An arginine on an exposed β-strand marks this site on the MobA-like NTP transferase domain-containing protein from Alphaproteobacteria. Aliphatic residues flank it, a second arginine sits in a nearby loop, and an adjoining helix presents alanines and glutamines.

The target sequence is: MTRVALVLAAGLATRFGSDKLSAPLNGEPLLFHAIRAARAAPVSRVIVVARRGLETGIWESSPPVEIVRIASTSLSQSLQAGIAAAATADGAFVFLGDMPRIPLGIAERLAHAIGDGFAAMPREGGRPGHPVLLSARAFPAIAGLTGDQGAGKLLRQRPDVVFVDCTDPAIHADVDVPADLAQLRSGTEPG

The starting minibinder, 65 residues long, is: MEFSFEDKKKLAKEFVKELKKKGFKHIKMDEDSLKVFVKKKNTIYFFDFDKFDEDDLELFEELLE

Computed backbone of the complex, before any changes:
Amino acid sequence: MTRVALVLAAGLATRFGSDKLSAPLNGEPLLFHAIRAARAAPVSRVIVVARRGLETGIWESSPPVEIVRIASTSLSQSLQAGIAAAATADGAFVFLGDMPRIPLGIAERLAHAIGDGFAAMPREGGRPGHPVLLSARAFPAIAGLTGDQGAGKLLRQRPDVVFVDCTDPAIHADVDVPADLAQLRSGTEPG
Amino acid sequence: MEFSFEDKKKLAKEFVKELKKKGFKHIKMDEDSLKVFVKKKNTIYFFDFDKFDEDDLELFEELLE
């Protein structure tokens, strides 16, 4: 079974007021934390779907990181581009580039739990989060997404989505405004 | 200005022709969705001619760099 990890990094940072994915967190761009989490997943390669000009870093060793550049800032089109680049993979993890604190072990737990499910998601406090593991059966439905729709649109109310309960709220924690990043820096700057 | 699907498809095909003339060898076009993929080294550049705009022109400039 061959899986890939997608990191969706083409979105606009209009509410952040600057290039949020390049903003430093612990001495590295915010995006790099998300890529590192994706590289810890049980995957053959990582696909970063990035807007024009975004620095995506240099990633040595396995799994390799492939870059897909797109003009669109819509979530649906970035996911579509990533799924197209996944080609004949049997599944895809969907990470968001603005979620820097995804626990490194969660993707492995999703892979173990999914079985023949349509998808798997982590769940904390009754609320599903990221990353999302999509089976290849979900890939054709991605083509029907529009605008700011993501994988959540496909998965709402399906009986064949597997949930993995965890206690880490970081599966919900994205950076959307400068205050979000400031909070992460405060929690991680004691040195 | 409004463009029909056939007009957009024609533009996408012309774009692929221009890429080939510039020496790009790894080009894929999906005629039903008007999506064009062109690989340069370790990067895939994705163009959606159904929704082609100024941002796509800027991406094309990055591809040519």
């Amino acid at each position: 079974m061959t899986r890939v990890a997608l990191v969706l990094a083409a979105g606009l940072a209009t509410r952040f007021g600057s290039d949020k994915l390049s903003a430093p967190l612990n001495g590295e761009p915010l995006l790099f934390h998300a890529i590192r989490a994706a590289r810890a997943a049980p995957v053959s390669r990582v696909i970063v779907v990035a807007r024009r000009g975004l620095e995506t870093g240099i990633w040595e060793s396995s799994p390799p990181v492939e870059i897909v550049r797109i003009a669109s800032t819509s979530l649906s089109q970035s996911l579509q581009a990533g799924i197209a680049a996944a080609a004949t993979a049997d599944g895809a993890f969907v990470f968001l580039g603005d979620m820097p604190r995804i626990p490194l072990g969660i993707a492995e737990r999703l892979a173990h739990a999914i079985g023949d499910g349509f998808a798997a998601m982590p769940r904390e406090g009754g609320r599903p989060g990221h990353p999302v593991l999509l089976s290849a059966r979900a890939f054709p439905a991605i083509a029907g997404l529009t605008g700011d729709q993501g994988a959540g649109k496909l998965l709402r109310q399906r009986p064949d989505v597997v949930f993995v309960d965890c206690t880490d709220p970081a599966i919900h924690a994205d950076v959307d405004v400068p205050a979000d990043l400031a909070q992460l820096r405060s929690g991680t700057e004691p040195g | 200005m409004e463009f029909s699907f056939e007009d957009k498809k024609k533009l996408a095909k012309e774009f692929v022709k221009e890429l080939k003339k510039k020496g790009f060898k790894h080009i894929k076009m999906d005629e039903d969705s008007l999506k064009v993929f062109v690989k340069k080294k370790n990067t895939i550049y994705f163009f959606d001619f159904d929704k082609f705009d100024e941002d796509d022109l800027e991406l094309f400039e990055e591809l040519l760099e």

All structures here are computed rather than measured, as is every verdict on whether a mutation strengthens, weakens or maintains binding.

In the starting model, the binder's third strand pairs with the target's strand through the backbones of binder Ile44 and Phe46. The binder's second helix lays Glu58, Leu59 and Glu62 against target Arg52 and its surroundings, while Phe37, on the binder's second strand, reaches target Ala84. Every mutation is in the binder, and each design is built on and compared with the template, meaning the best design so far.

Together, T43Q, I44V and L59Y may render the binder far less potent than the template, according to the prediction. In the template, binder Thr43 and Ile44 lie along the target strand, and Leu59 nestles among target Arg52, Arg69, Ile70 and Ala71. The variant cannot be placed reliably on the target. A tyrosine may be too bulky for the leucine's niche, but the two strand mutations could also contribute.

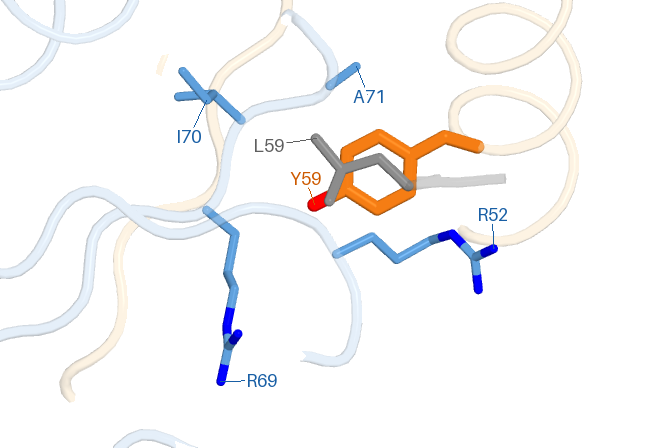
L59Y is laid onto the template's pose beside target Arg52, Arg69, Ile70 and Ala71, with the old side chain in gray, the new one in orange and target residues in blue. In every panel, a dashed line is a polar contact in that particular model; the text follows the consensus of the predictions, so the two can differ.

Against the target, the N42L, L59K and E62D variant is predicted to perform far worse than the template. Binder Asn42, in a loop, only grazes the target, whereas Glu62 forms a salt bridge with target Arg69 and a hydrogen bond to the backbone of target Gly53. No dependable complex emerges for the variant. The lysine is a plausible culprit, since it would put a positive charge in a leucine's place between two target arginines.

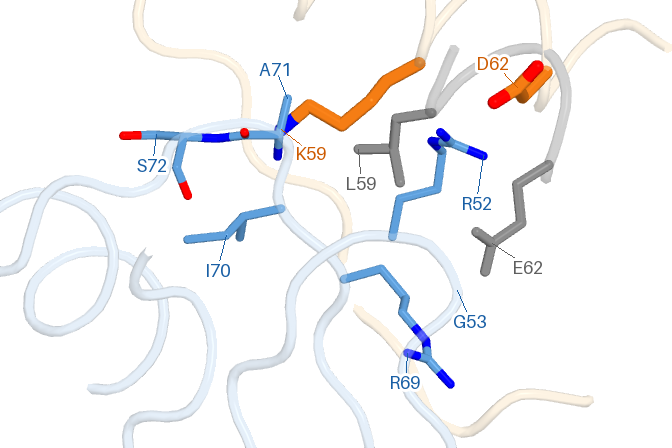
L59K and E62D are overlaid on the template's pose near target Arg52, Gly53, Arg69, Ile70 and Ala71.

The combination of F37Y, I44T and D48L is roughly binding-neutral in the model, and the template stays. Binder Tyr37 rests on target Ala84 as the phenylalanine does. Binder Thr44 gives up the packing against target Val68 but keeps the backbone hydrogen bonds to target Ile67 and Arg69, as might be expected of another β-branched residue suited to a strand. Binder Leu48 exchanges a hydrogen bond to target Gln77 for packing against it.

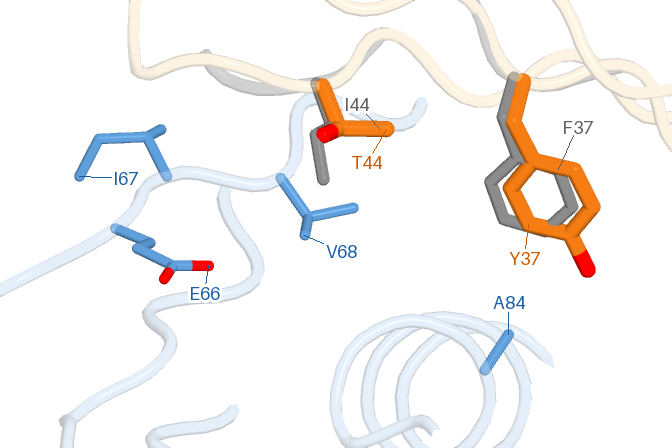
I44T and F37Y are shown with target Glu66, Ile67, Val68 and Ala84.

With K35T, E58W and E62Y, the design likely ranks far below the template in predicted binding. Binder Lys35 has no consistent partner in the template, but Glu58 and Glu62 form salt bridges with target Arg52 and Arg69, respectively. The variant's position on the target is uncertain. Aromatic rings can stack on arginine, yet here they may be a poor exchange for two complementary charges.

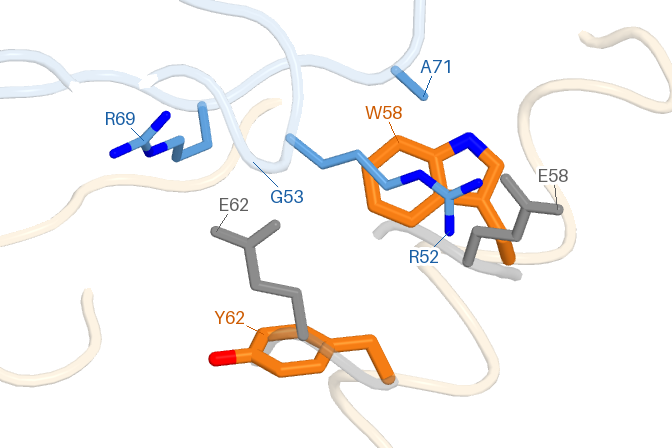
E58W and E62Y are shown with target Arg52, Gly53, Arg69 and Ala71.

The computed outcome of I44A and F46D for engagement of the target is a large loss. Both binder positions hydrogen-bond to the target strand in the template, with Ile44 also touching target Val68 and Phe46 covering target Ile70 and Ala81. The variant has no trustworthy binding mode. Alanine and aspartate are both weaker strand formers, and the aspartate would bring charge to a nonpolar patch, so pairing and packing may suffer together.

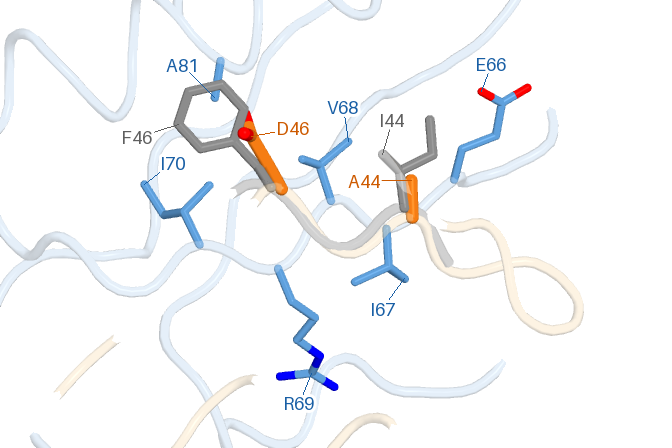
F46D and I44A appear beside the target strand from Glu66 to Ile70 and target Ala81.

F37L and F46G may leave the binder less potent than the template in modelled binding. They remove the rings that meet target Ala84, Ile70 and Ala81, and the model no longer settles on a clear arrangement. Glycine seems the more damaging change, because it offers no side chain for packing and tends to loosen a strand.

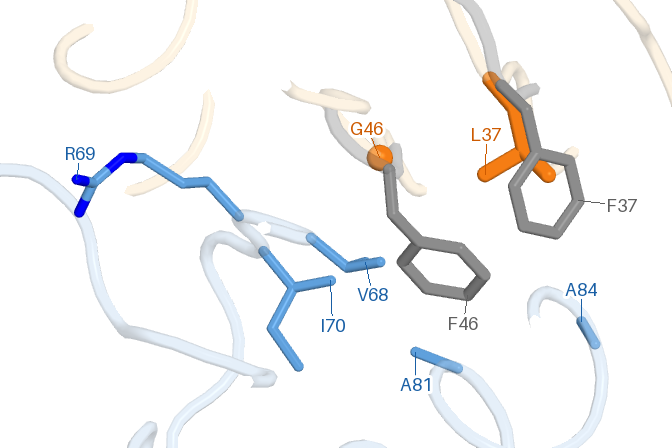
F46G and F37L are shown with target Val68, Arg69, Ile70, Ala81 and Ala84.

The D48N and K51S variant is expected to perform on par with the template against the target, and it is not carried forward. The hydrogen bond from binder Asp48 to target Gln77 fades to a glancing contact with asparagine. Binder position 51, in a loop, only brushes that glutamine as either lysine or serine. The hydrogen bond therefore appears dispensable, perhaps because water can satisfy these polar groups about as well.

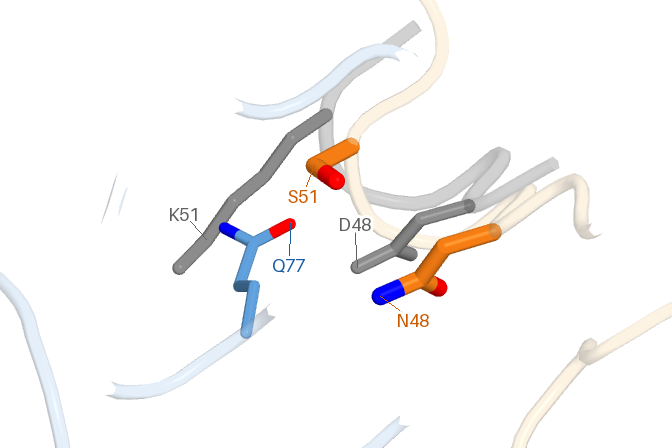
D48N and K51S are shown with target Gln77.

The pair N42W and D48H is a large predicted loss for binding. In the template, binder Asn42 skims target Glu66 and Ile67, and binder Asp48 bonds to target Gln77. The variant cannot be positioned with confidence. Since designs with leucine or asparagine at 48 hold level, the missing hydrogen bond is an unlikely cause. Either new ring may fit badly, but the contacts do not say which.

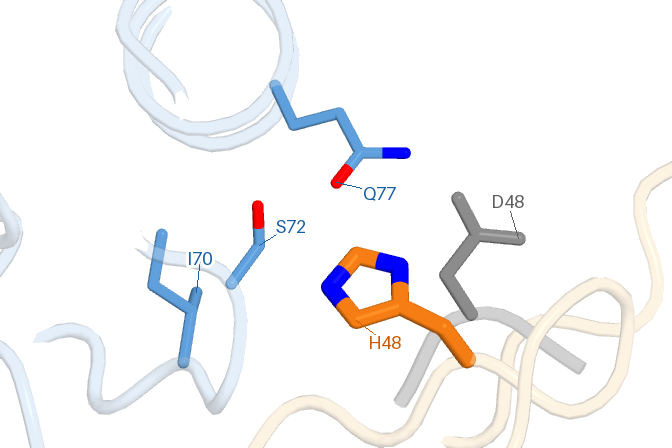
D48H is shown with target Ile70, Ser72 and Gln77.

With T43E and E62D, the binder likely ranks far above the template in computed binding, and this design becomes the template. Binder Glu43 keeps the threonine's packing against target Ile67 and Arg69 and adds a salt bridge to Arg69. The shorter Asp62 gives up the glutamate's links to target Arg69 and Gly53 and pairs with target Arg52 instead.

Elsewhere, binder Lys35 now meets target Ala84, binder Phe37 extends to target Ala85, and binder Lys51 hydrogen-bonds to target Gln80, while binder Asp48 loses its bond to target Gln77. The rearranged charges may let the whole binder sit better, though neither mutation can be credited alone.

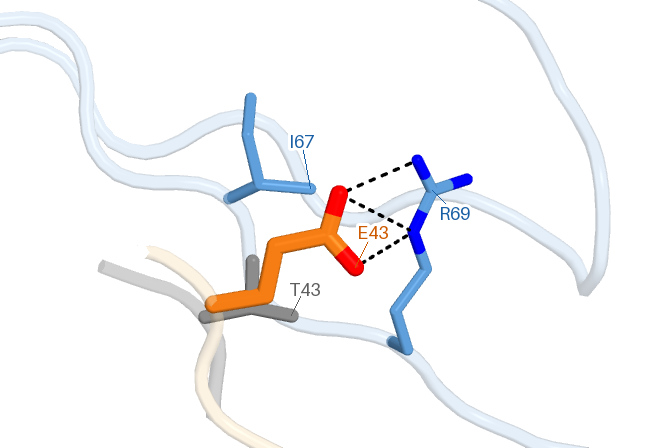
T43E is shown with target Ile67 and Arg69.

For engagement of the target, the modelled outcome of K35R and F37Y is a large loss. Binder Arg35 leaves target Ala84 and only grazes target Gln80. Binder Tyr37 keeps target Ala84 but loses Ala85, and the bond from binder Lys51 to target Gln80 disappears. F37Y is tolerated in an earlier combination, so the trouble may lie with the arginine, or with fitting larger polar groups against the target helix in this template.

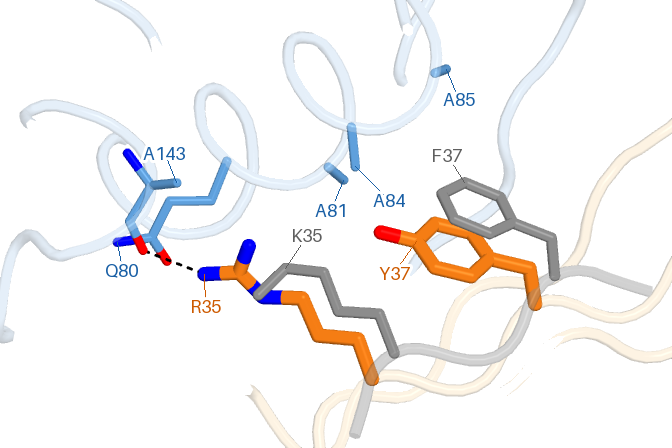
F37Y and K35R are shown with target Gln80, Ala81, Ala84 and Ala85.

E43D, I44Q and D62Q are predicted to render the binder far less potent than the template. Binder Glu43 and Asp62 supply salt bridges to target Arg69 and Arg52, and binder Ile44 pairs with the target strand. No reliable pose shows what replaces these contacts. A shorter acid at 43 may fall short, glutamine at 62 has no charge, and glutamine at 44 lacks β-branching, so any of the three could contribute.

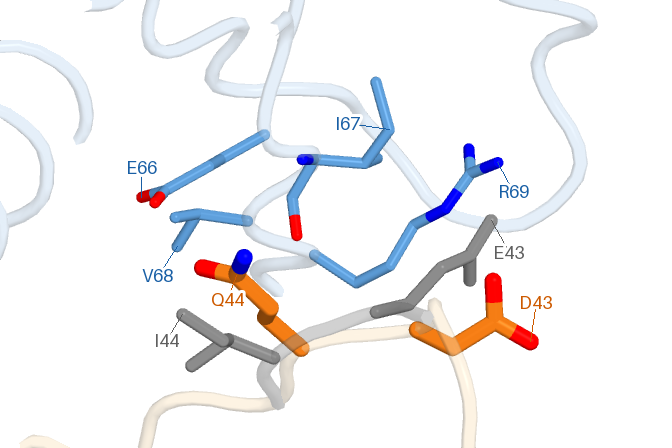
I44Q and E43D are superimposed on the template's pose beside target Glu66, Ile67, Val68 and Arg69.

Against the target, the K39R, D55K and E58L variant performs better than the template in the prediction, and all three mutations are carried forward. Binder Leu58 lies against target Arg52 without the glutamate's salt bridge. Binder Lys55 stays marginal, brushing target Thr73 as well as Ala71, and binder position 39 has no consistent partner before or after. Binder Ile44 also gains contact with target Glu66. With binder Asp62 already supplying a countercharge, target Arg52 may be better served by a leucine against its side chain than by another acid.

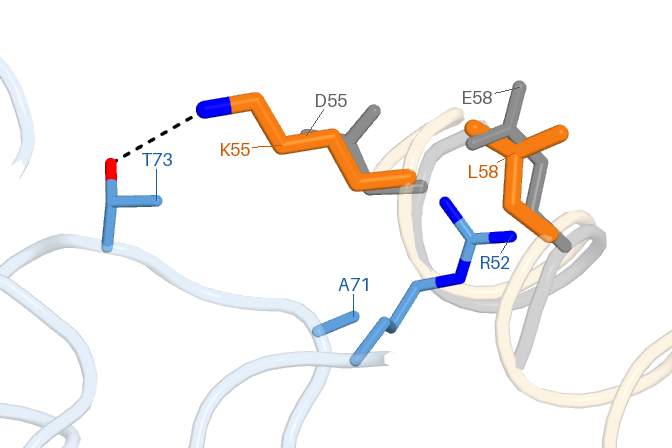
E58L and D55K are shown with target Arg52, Ala71 and Thr73.

The set K55D, L58E and D62E is a computed loss for binding. It restores the binder's second helix to its starting sequence. Binder Glu58 and Glu62 both form salt bridges with target Arg52, but the leucine's packing is gone, and binder Asp55 merely skims target Ala71. This suggests that more charge pairing at this arginine does not by itself make a better interface.

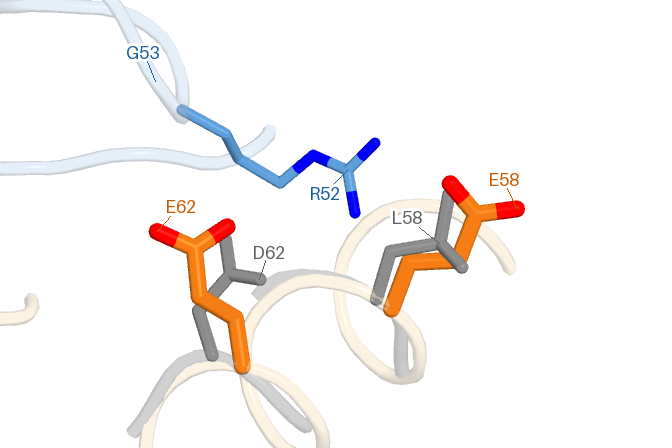
D62E and L58E are shown with target Arg52 and Gly53.

With L58E and L59W, the design is expected to rank far below the template as a binder. Binder Glu58 makes no lasting contact where the leucine meets target Arg52, although binder Asp62 now lies against that arginine. Binder Trp59 touches the same target residues as Leu59, yet binder Lys51 loses its packing on target Gln77. The larger ring may shift the binder, but its effect cannot be separated from that of L58E.

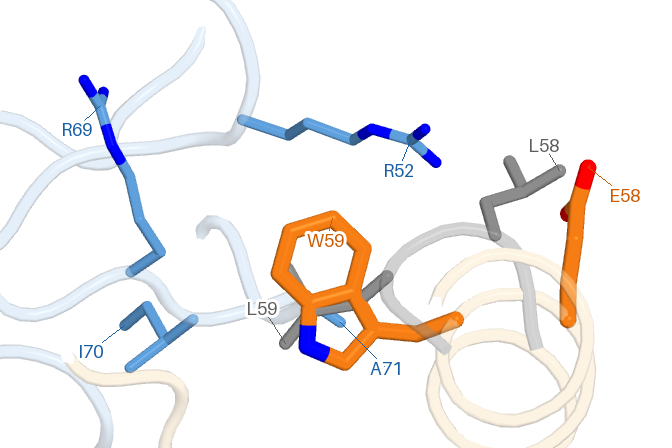
L59W and L58E are shown with target Arg52, Arg69, Ile70 and Ala71.

The predicted outcome of Y45W and L58E for target engagement is a large loss. Binder Trp45 lies on target Arg69 as the tyrosine does, binder Glu58 trades packing for a salt bridge with target Arg52, and binder Ile44 loses touch with target Glu66. Every design that restores Glu58 falls behind, which points toward leucine there, although none tests it alone. These modest contact changes do not fully explain the size of the drop.

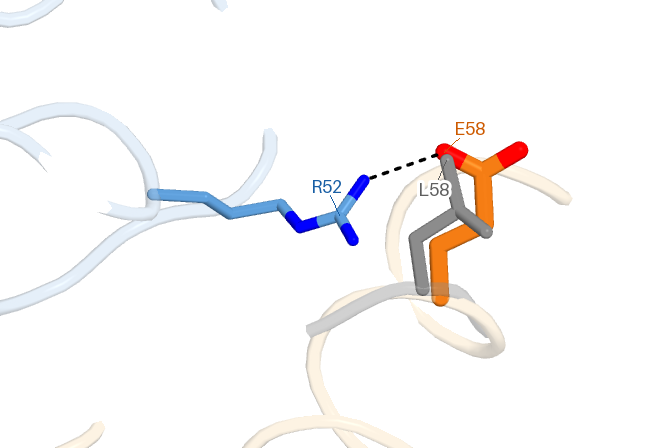
L58E is shown with target Arg52.

F37L and E43T may leave the binder about as potent as the template in the model, so the template is kept. Binder Leu37 covers target Ala84 and Ala85 as the phenylalanine does, suggesting that a ring is not required. Binder Thr43 still touches target Arg69 but loses the salt bridge and the contact with target Ile67. That bridge may matter less than the earlier gain implies, unless the leucine compensates for it.

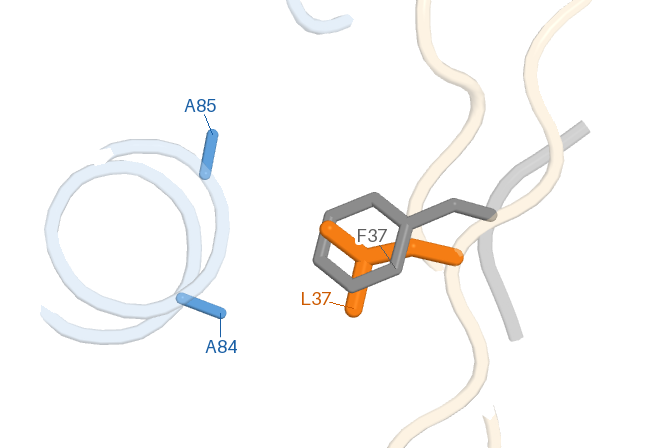
F37L is shown with target Ala84 and Ala85.

The best design overall carries K39R, T43E, D55K, E58L and E62D. It is predicted to bind far better than the start, with a confidently modelled interface.

Its sequence is: MEFSFEDKKKLAKEFVKELKKKGFKHIKMDEDSLKVFVRKKNEIYFFDFDKFDEKDLLLFEDLLE

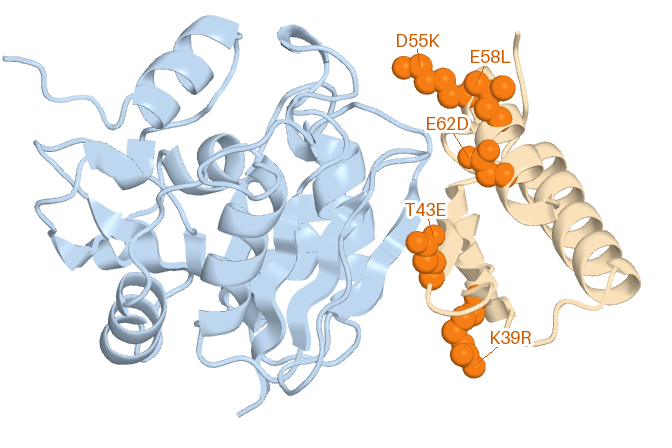
The final complex is shown with the target in pale blue, the binder in pale orange and the side chains that differ from the start as orange spheres.

The predictions favor a binder whose strand pairs with target Ile67 and Arg69, using a β-branched residue at binder position 44 and a large hydrophobic one, here phenylalanine, at 46 to cover target Ile70 and Ala81. Around target Arg69, they favor binder Tyr45 alongside Glu43, with threonine at 43 tolerated in the company of Leu37. Around target Arg52, they favor a short acid at binder position 62 and leucines at 58 and 59. On the target helix, phenylalanine or leucine at binder position 37 suits Ala84 and Ala85, supported by binder Lys35 and Lys51, while a hydrogen bond from binder position 48 appears optional.

Because the mutations come in groups, the cautions are inferences. The predictions argue against aspartate or glycine at binder position 46, lysine or a large aromatic at 59, a return to glutamate at 58, and arginine at 35 combined with tyrosine at 37. They also disfavor the designs that remove the acid at 62 or introduce tryptophan at the interface.